# Designing a minibinder against a GCN5-related N-acetyltransferase from Burkholderiaceae

Target sequence: MDAAADVVTIRPFERADTAAVLAVWRDAFPNYSAAGAPPHRDPLRSIELKFATQPELFFVAICGGRLVGTLMAGFDGHRGWLYSFGVANDARRLGIGRALLDHAERALATLGCLKINLQVLPGNDDACRFYAALGYRVEERITFGKALPAA

Starting minibinder: MSEAARRLAERVVKLVAELARRIKARGYPPVSRGVVVVVYRGRSVEIPESSSVEEIRRAIEELLR

Predicted complex (target, then binder):
């Protein structure tokens, strides 16, 4: 293997990355789909909205010229949030997830964020172990959600 | 540093410099200034968008050691 293939870069998302991001999400998030998803879970709409609102907090990881990971961070003025965090299955164990998370945490800290929240679907034990190993704790909350009409 | 590592460092420096230039041209807000993070074998370094080529070279050579 070319030694350059071991080098990973993390940078902000660029519009040209869109198809590659969708491919990573299709690999990493079986429930995400470009077709048939409700509007609030439409992957393409999610990319467009993030790019329109906080593009500087939409990170991608590139290895060997291929996009292999994503992470969206958000700061709502009160808390940081992590979402759309995925790494391609064949690129796991290169430290990409940790590097993406470390970078997002530093970016949020630079904005004055003092606490980060995220949600993990029940049964995703790998994600739970990943976050716990990095200092995240499960918090007891009752979470409410409401879908809004598409414009 | 070996000749192979030197050649790898040159390729990485060129890539990182180009990425930093693209991030700088994008014009992110000051508190959210873009960086390139470079990861190699479990180690990483942050390269600010404002870094000179020589600053990038120094950081990459250290990372690849």
């Amino acid at each position: 293997m070319d030694a350059a293939a071991d080098v990973v870069t993390i940078r902000p998302f660029e519009r040209a990355d869109t198809a590659a991001v969708l491919a990573v999400w299709r690999d990493a998030f079986p429930n995400y789909s470009a077709a048939g998803a409700p509007p609030h879970r439409d992957p393409l709409r999610s990319i467009e909205l993030k790019f329109a609102t906080q593009p500087e907090l939409f990170f991608v990881a590139i290895c060997g010229g291929r996009l292999v990971g994503t992470l969206m961070a958000g700061f709502d003025g009160h808390r940081g949030w992590l979402y759309s965090f995925g790494v391609a299955n064949d690129a796991r164990r290169l430290g990409i997830g940790r590097a993406l998370l470390d970078h997002a945490e530093r970016a949020l800290a630079t904005l004055g964020c003092l606490k980060i929240n995220l949600q993990v679907l029940p049964g995703n034990d790998d994600a739970c172990r990943f976050y716990a190993a990095l200092g995240y704790r499960v918090e007891e909350r009752i979470t409410f959600g409401k879908a809004l009409p598409a414009a | 540093m070996s000749e192979a590592a030197r050649r790898l460092a040159e390729r990485v420096v060129k890539l990182v410099a180009e990425l930093a230039r693209r991030i700088k041209a994008r014009g992110y807000p000051p508190v959210s200034r873009g960086v390139v993070v470079v990861v190699y074998r479990g180690r990483s370094v942050e390269i600010p968008e404002s870094s000179s080529v020589e600053e990038i070279r120094r950081a990459i050579e250290e990372l690849l050691r």

Every structure and outcome here is a computed prediction, and none comes from a binding experiment.

## Candidate 1

Problem: What happens if the binder changes leucine 8 to valine, proline 29 to arginine and valine 39 to tryptophan?

Solution: Predicted affinity falls. Val8 still sits against target Ala3 and Ala4, and Arg29, like the proline, only grazes target Glu56. Trp39 keeps the backbone hydrogen bond to target Val8 and reaches Ala99, but binder Val37 loses its packing on target Ile10. The large ring may disturb its neighbor on the strand, although the substitutions cannot be separated.

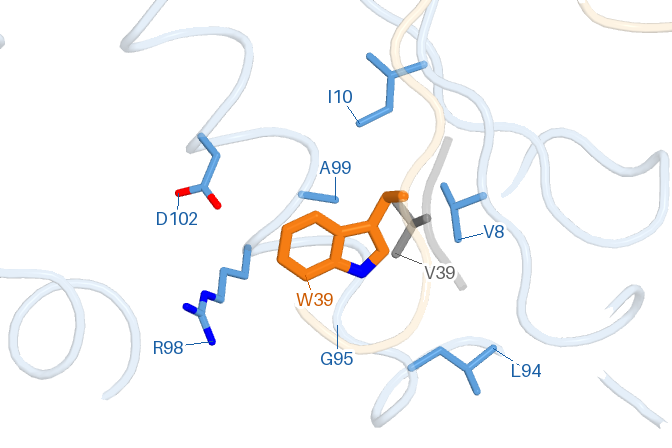
Valine 39 to tryptophan near target Val8, Ile10 and Ala99, with the old side chain gray, the new one orange and target residues blue. Throughout, dashed lines are the polar contacts of just the one model drawn; the discussion ignores those that don't recur across predictions.

## Candidate 2

Problem: How does the binder respond to valine 36 to aspartate?

Solution: It ranks far lower, with no reliable binding pose. Val36 lies in the binder's first strand and only brushes target Ile10. Aspartate is charged and forms strands poorly, so it may unsettle the segment that pairs with the target.

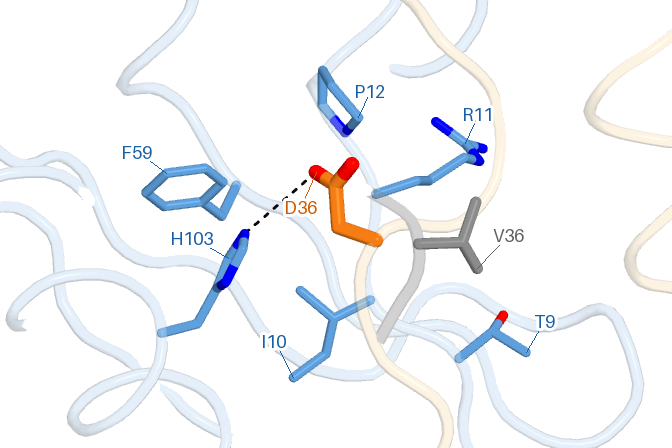
Valine 36 to aspartate beside target Thr9, Ile10 and Arg11.

## Candidate 3

Problem: What follows from leucine 19 to tryptophan, valine 35 to threonine and valine 39 to phenylalanine?

Solution: The set is predicted to weaken binding. In the first helix, Trp19 adds target Thr9 and Ile62 to the leucine's contact with Arg11. Phe39 adds target Ile10 and Ala99, while Thr35 remains peripheral. However, binder Val12 loses target Val7 and binder Val37 loses target Ile10, so the rings may gain contacts at the expense of existing ones.

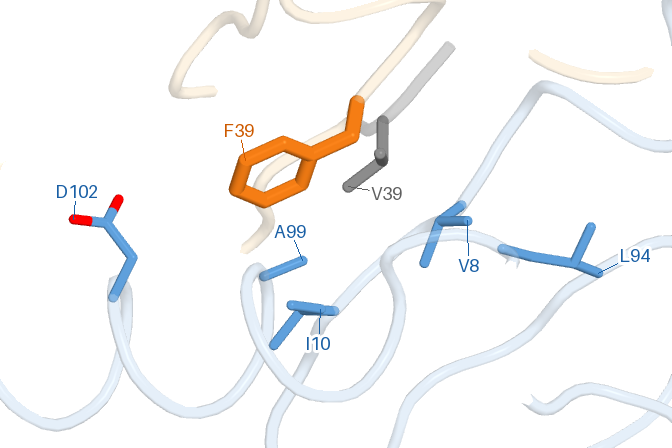
Valine 39 to phenylalanine among target Val8, Ile10 and Ala99.

## Candidate 4

Problem: What is the effect of leucine 8 to methionine, valine 37 to arginine and tyrosine 40 to arginine?

Solution: Predicted affinity falls sharply, and the binder cannot be placed with confidence. In the baseline, Leu8 contacts target Ala3 and Ala4, and Tyr40 covers target Asp6 and Val7. Val37 forms a backbone hydrogen bond with target Ile10 and nestles against Ile10 and His103. Long, charged arginines probably suit these packed strand positions poorly, though neither is tested alone.

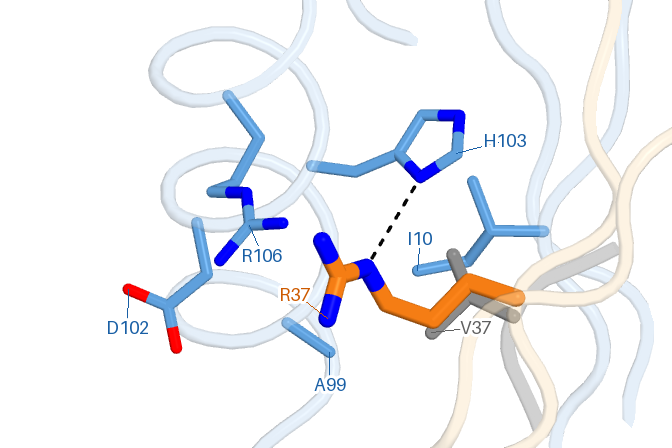
Valine 37 to arginine near target Ile10, His103 and Arg106.

## Candidate 5

Problem: How does a candidate fare with serine 32 to proline, valine 37 to alanine and tyrosine 40 to arginine?

Solution: It ranks far below the baseline and finds no dependable pose. Proline restricts the loop where Ser32 meets target Glu56, alanine offers less surface to target Ile10 and His103, and arginine removes the ring beside target Val7. Any of these could contribute.

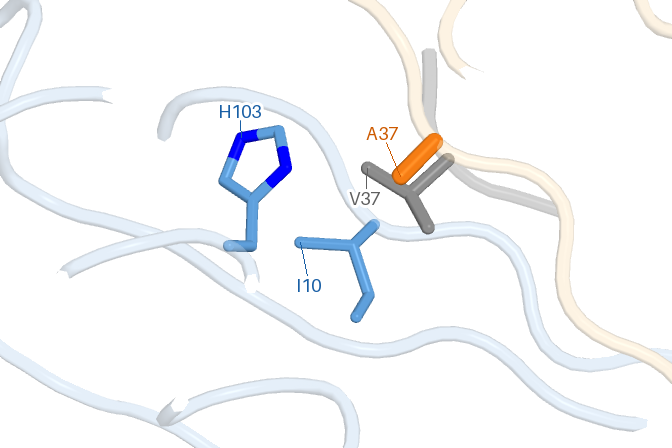
Valine 37 to alanine beside target Ile10 and His103.

## Candidate 6

Problem: What does valine 35 to leucine do?

Solution: Predicted affinity is about unchanged, and the baseline stays. The valine skims target Ile10, Arg11, Pro12 and His103, whereas the longer leucine rests firmly on His103. Extra hydrophobic contact here seems to buy little.

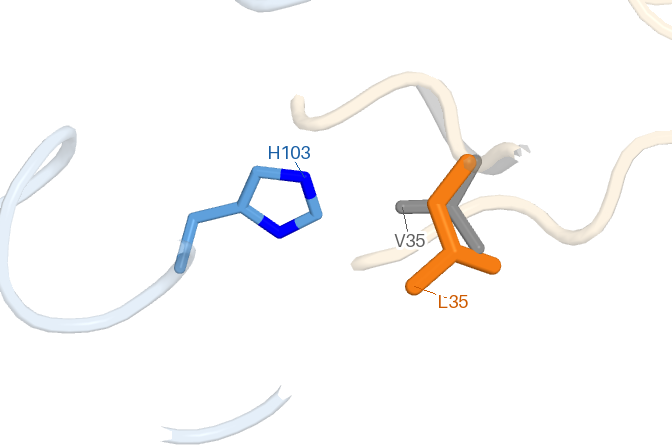
Valine 35 to leucine next to target His103.

## Candidate 7

Problem: What results from arginine 11 to glutamate, arginine 22 to aspartate and serine 32 to lysine?

Solution: Together they are expected to reduce affinity greatly, and no convincing complex emerges. In the baseline, binder Arg11 lies near target Asp2, and binder Arg22 forms a salt bridge with target Glu14. Reversing both charges puts acids near acids, a plausible source of repulsion. Lys32 could in principle pair with target Glu56, but its own effect is unknown.

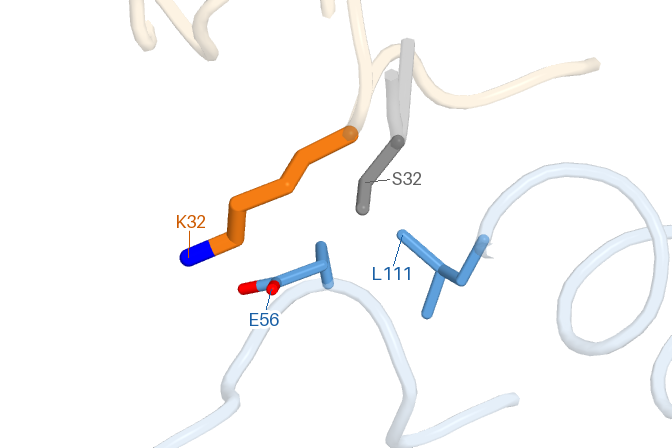
Serine 32 to lysine, overlaid on the baseline pose near target Glu56 and Leu111.

## Candidate 8

Problem: What comes of valine 35 to serine?

Solution: Predicted affinity rises, and this candidate becomes the baseline. Ser35 makes the same glancing contacts with target Ile10, Arg11, Pro12 and His103, so contacts do not explain the gain. A small polar side chain may simply sit more easily at this end of the strand.

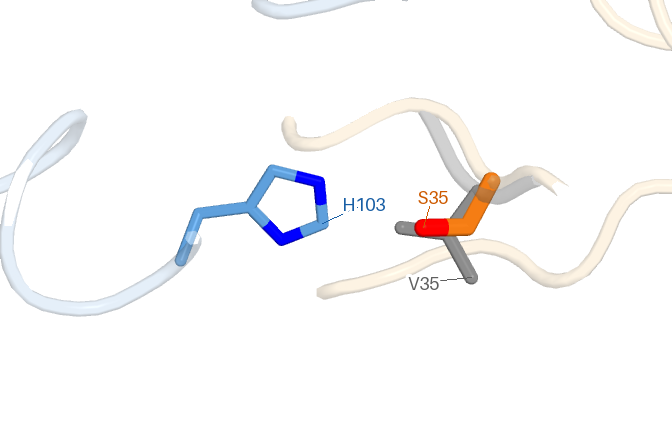
Valine 35 to serine next to target His103.

## Candidate 9

Problem: How do leucine 8 to tryptophan, serine 32 to tyrosine and serine 35 to threonine affect the binder?

Solution: The candidate ranks much lower, and its placement is uncertain. Leu8 fits against target Ala3, Ala4 and Val7, Ser32 against target Glu56, and Ser35 lightly against target His103 and the strand near it. All three replacements are larger, so crowding is possible, but no single culprit can be named.

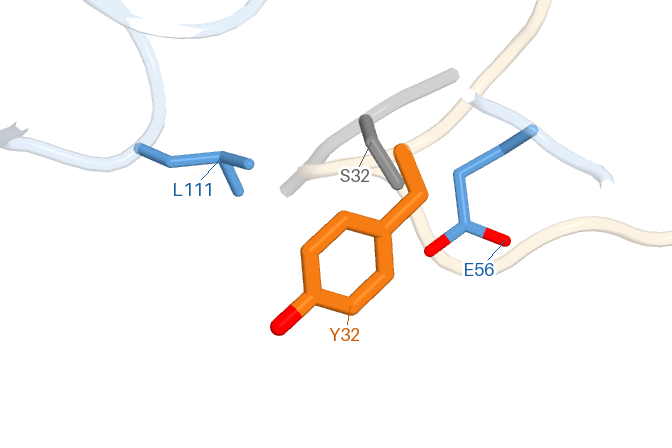
Serine 32 to tyrosine, overlaid on the baseline pose near target Glu56 and Leu111.

## Candidate 10

Problem: What happens with arginine 22 to lysine, tyrosine 28 to phenylalanine and arginine 41 to tryptophan?

Solution: The combination is predicted to strengthen binding, and all three are carried into the baseline. Lys22 keeps the salt bridge to target Glu14 without the arginine's close approach to target Arg11, which may ease repulsion. In the loops, Phe28 retains the tyrosine's contacts with target Pro12, Pro55 and Glu56, and Trp41 trades a salt bridge with target Asp6 for packing against it. Binder Arg26 also gains a hydrogen bond to the backbone of target Phe13. The credit belongs to the set.

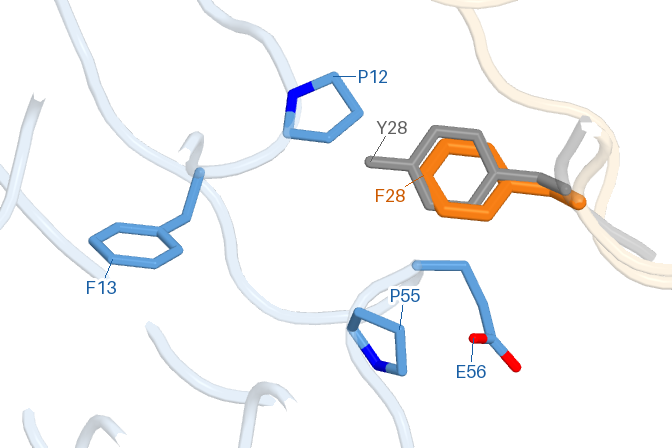
Tyrosine 28 to phenylalanine among target Pro12, Phe13, Pro55 and Glu56.

## Candidate 11

Problem: What is the outcome of glycine 42 to tyrosine?

Solution: Predicted affinity drops steeply. Neither residue makes lasting contact with the target, yet the pose shifts. Binder Leu8 loses target Ala3 and Val7, and binder Arg26 approaches the like-charged target Arg11. Glycine allows backbone angles that other residues resist, which this loop may need.

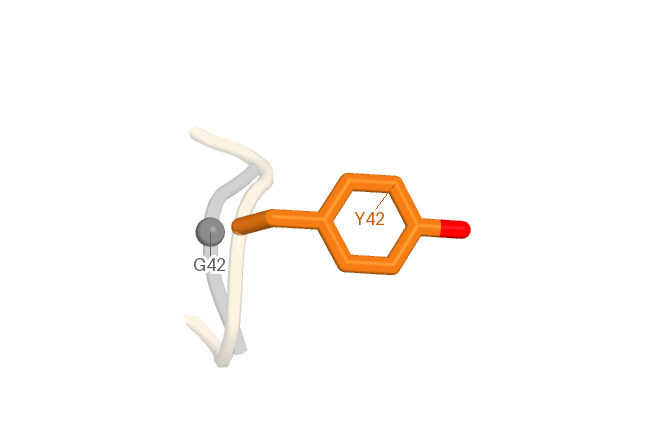
Glycine 42 to tyrosine, with the old binder overlaid on the new pose and no target residue close enough to draw.

## Candidate 12

Problem: What does tryptophan 41 to arginine change?

Solution: The candidate ranks about level with the baseline, which keeps Trp41. The salt bridge to target Asp6 returns in place of ring packing, and either appears to serve. The gain in candidate 10 therefore probably owes more to position 22, position 28 or both.

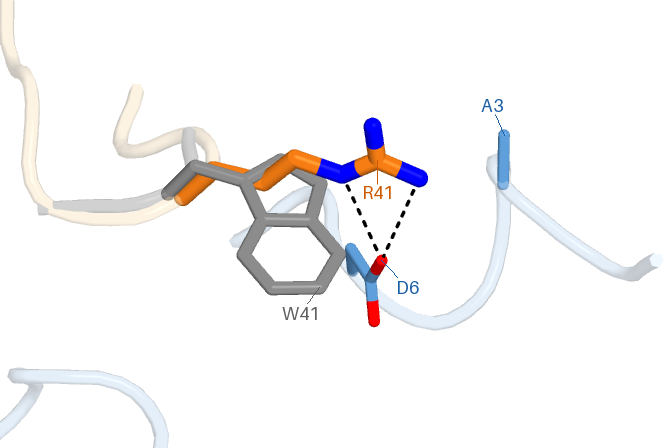
Tryptophan 41 to arginine near target Ala3 and Asp6.

## Candidate 13

Problem: How does serine 32 to proline fare on its own?

Solution: It is expected to reduce affinity severely, leaving no trustworthy pose. Proline lacks both the serine hydroxyl and a backbone amide hydrogen, and its rigid ring may distort the loop against target Glu56. This substitution could also be enough to account for candidate 5.

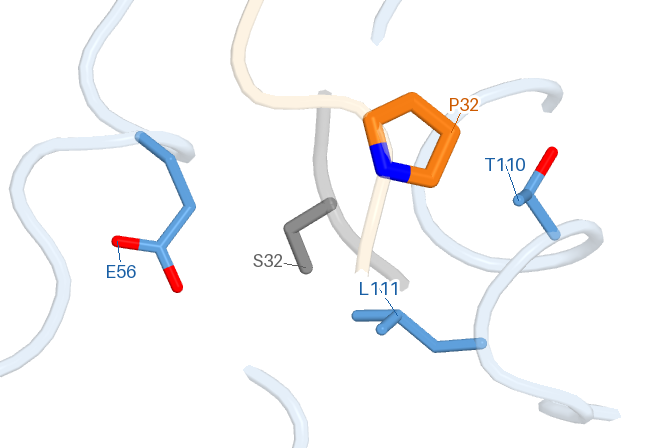
Serine 32 to proline, overlaid on the baseline pose near target Glu56, Thr110 and Leu111.

## Candidate 14

Problem: What follows from lysine 22 to arginine, serine 32 to proline and valine 39 to leucine?

Solution: This candidate ranks far lower, with no well-defined binding mode. The baseline residues meet target Glu14, Glu56 and Val8, respectively. Because Pro32 produces the same result alone, little can be learned about the other two substitutions.

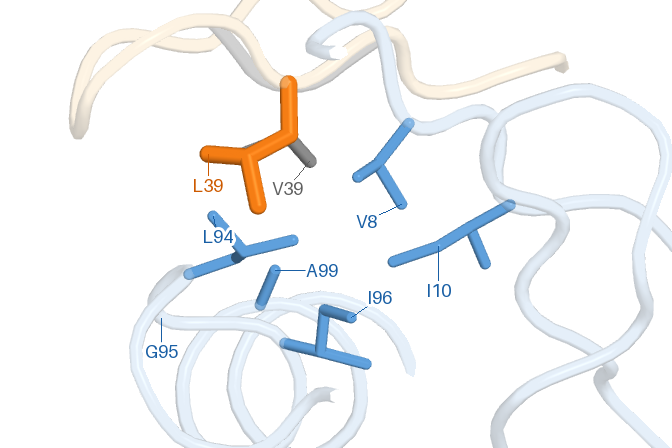
Valine 39 to leucine among target Val8, Ile10, Leu94 and Ala99.

## Candidate 15

Problem: What does serine 35 to valine do in the current baseline?

Solution: It is predicted to weaken binding greatly. Val35 leans on target His103 and makes a backbone hydrogen bond with target Ile10, while binder Val37 loses its own bond to that residue. The pose shifts, and binder Leu8 leaves target Ala4 and Val7. Serine may help by letting the strands keep their alignment.

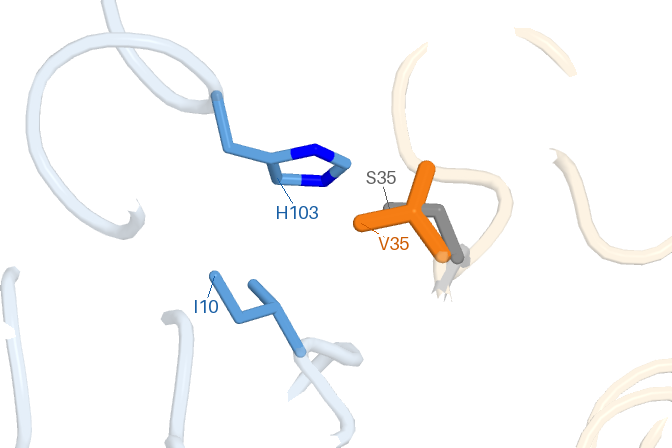
Serine 35 to valine near target Ile10 and His103, with the old binder overlaid on the new pose.

## Candidate 16

Problem: How does the binder take valine 38 to isoleucine?

Solution: Predicted affinity falls a long way. The valine lightly touches target Val7, Val8 and Thr9, while isoleucine presses on Val7. These contacts do not explain so large a loss, although the middle of the paired strand may have little room to spare.

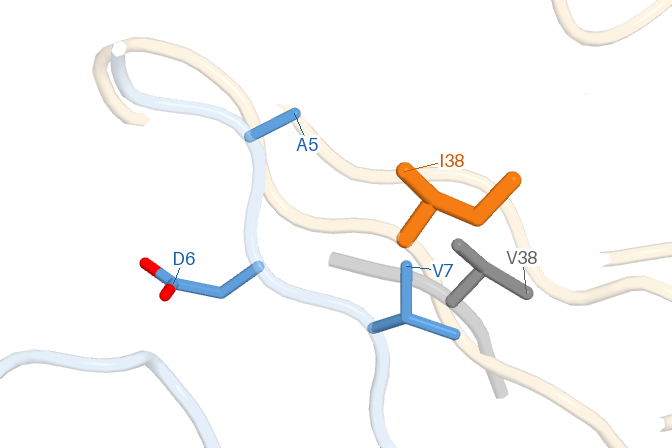
Valine 38 to isoleucine near target Ala5, Asp6 and Val7, with the old binder overlaid on the new pose.

## Candidate 17

Problem: What is the effect of valine 39 to isoleucine?

Solution: It ranks lower. The backbone hydrogen bond moves from target Val8 to Asp6, and the side chain now meets target Leu94 and Gly95. As the pose shifts, binder Leu8 and Val12 both lose target Val7. The extra bulk seems to push the strand out of register.

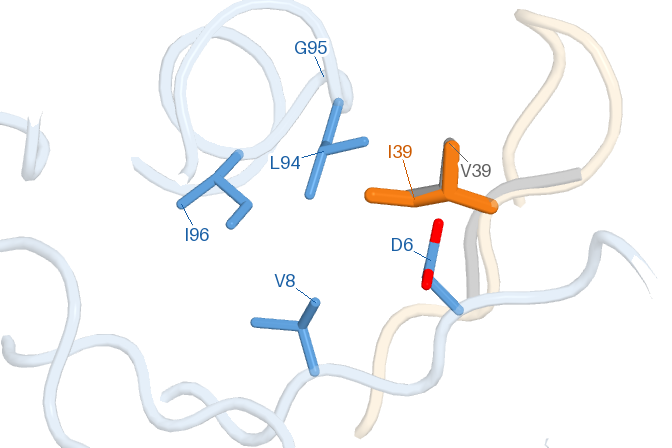
Valine 39 to isoleucine near target Asp6, Val8, Leu94 and Gly95, with the old binder overlaid on the new pose.

## Candidate 18

Problem: What results from isoleucine 23 to leucine?

Solution: The substitution is expected to reduce affinity. Both side chains reach from the first helix to target Pro12, so the contacts offer no explanation. Isoleucine's branching may fit the space better.

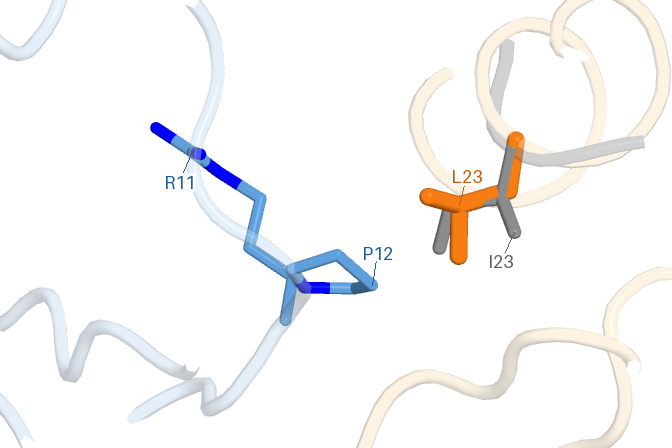
Isoleucine 23 to leucine beside target Arg11 and Pro12.

## What this target wants from a binder

The best design is candidate 10, which ranks far above the start and has a confidently predicted interface. It carries arginine 22 to lysine, tyrosine 28 to phenylalanine, valine 35 to serine and arginine 41 to tryptophan.

Final sequence: MSEAARRLAERVVKLVAELARKIKARGFPPVSRGSVVVVYWGRSVEIPESSSVEEIRRAIEELLR

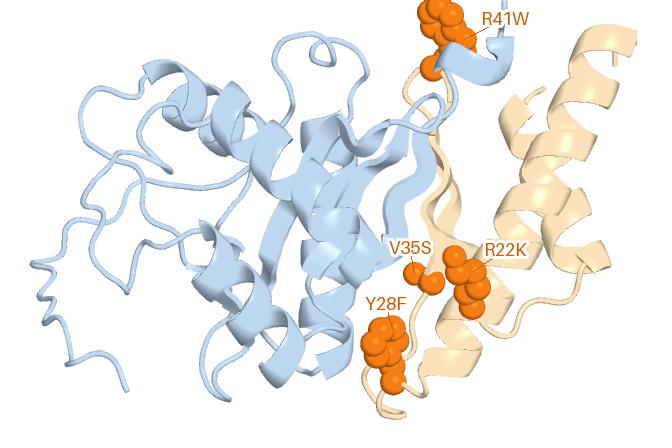
The final complex, with the target pale blue, the binder pale orange and side chains that differ from the start as orange spheres.

The predictions favor a binder strand paired with the target's, with backbone hydrogen bonds from binder Val37 to target Ile10 and from binder Val39 to target Val8. They favor compact valines at binder positions 36 to 39, a small serine at 35, and Tyr40 over target Asp6 and Val7.

Along the binder's helix, the preferred model has aliphatic Leu8 and Val12 against the target's first residues, Leu19 on target Arg11 and Ile23 on target Pro12. Positively charged Lys22 pairs with target Glu14, and Arg26 reaches the backbone of target Phe13. Elsewhere on the binder, aromatic Phe28 covers target Pro12, Pro55 and Glu56, Val31 meets target Leu111, and Glu46 pairs with target Arg106. Binder position 41 accepts tryptophan or arginine.

The predictions argue against proline at binder position 32, aspartate at 36, extra bulk at 38 or 39, and tyrosine in place of Gly42. Acids at binder positions 11 and 22 are also suspect, though tested only in combination. Above all, they favor preserving the strand alignment over adding contacts.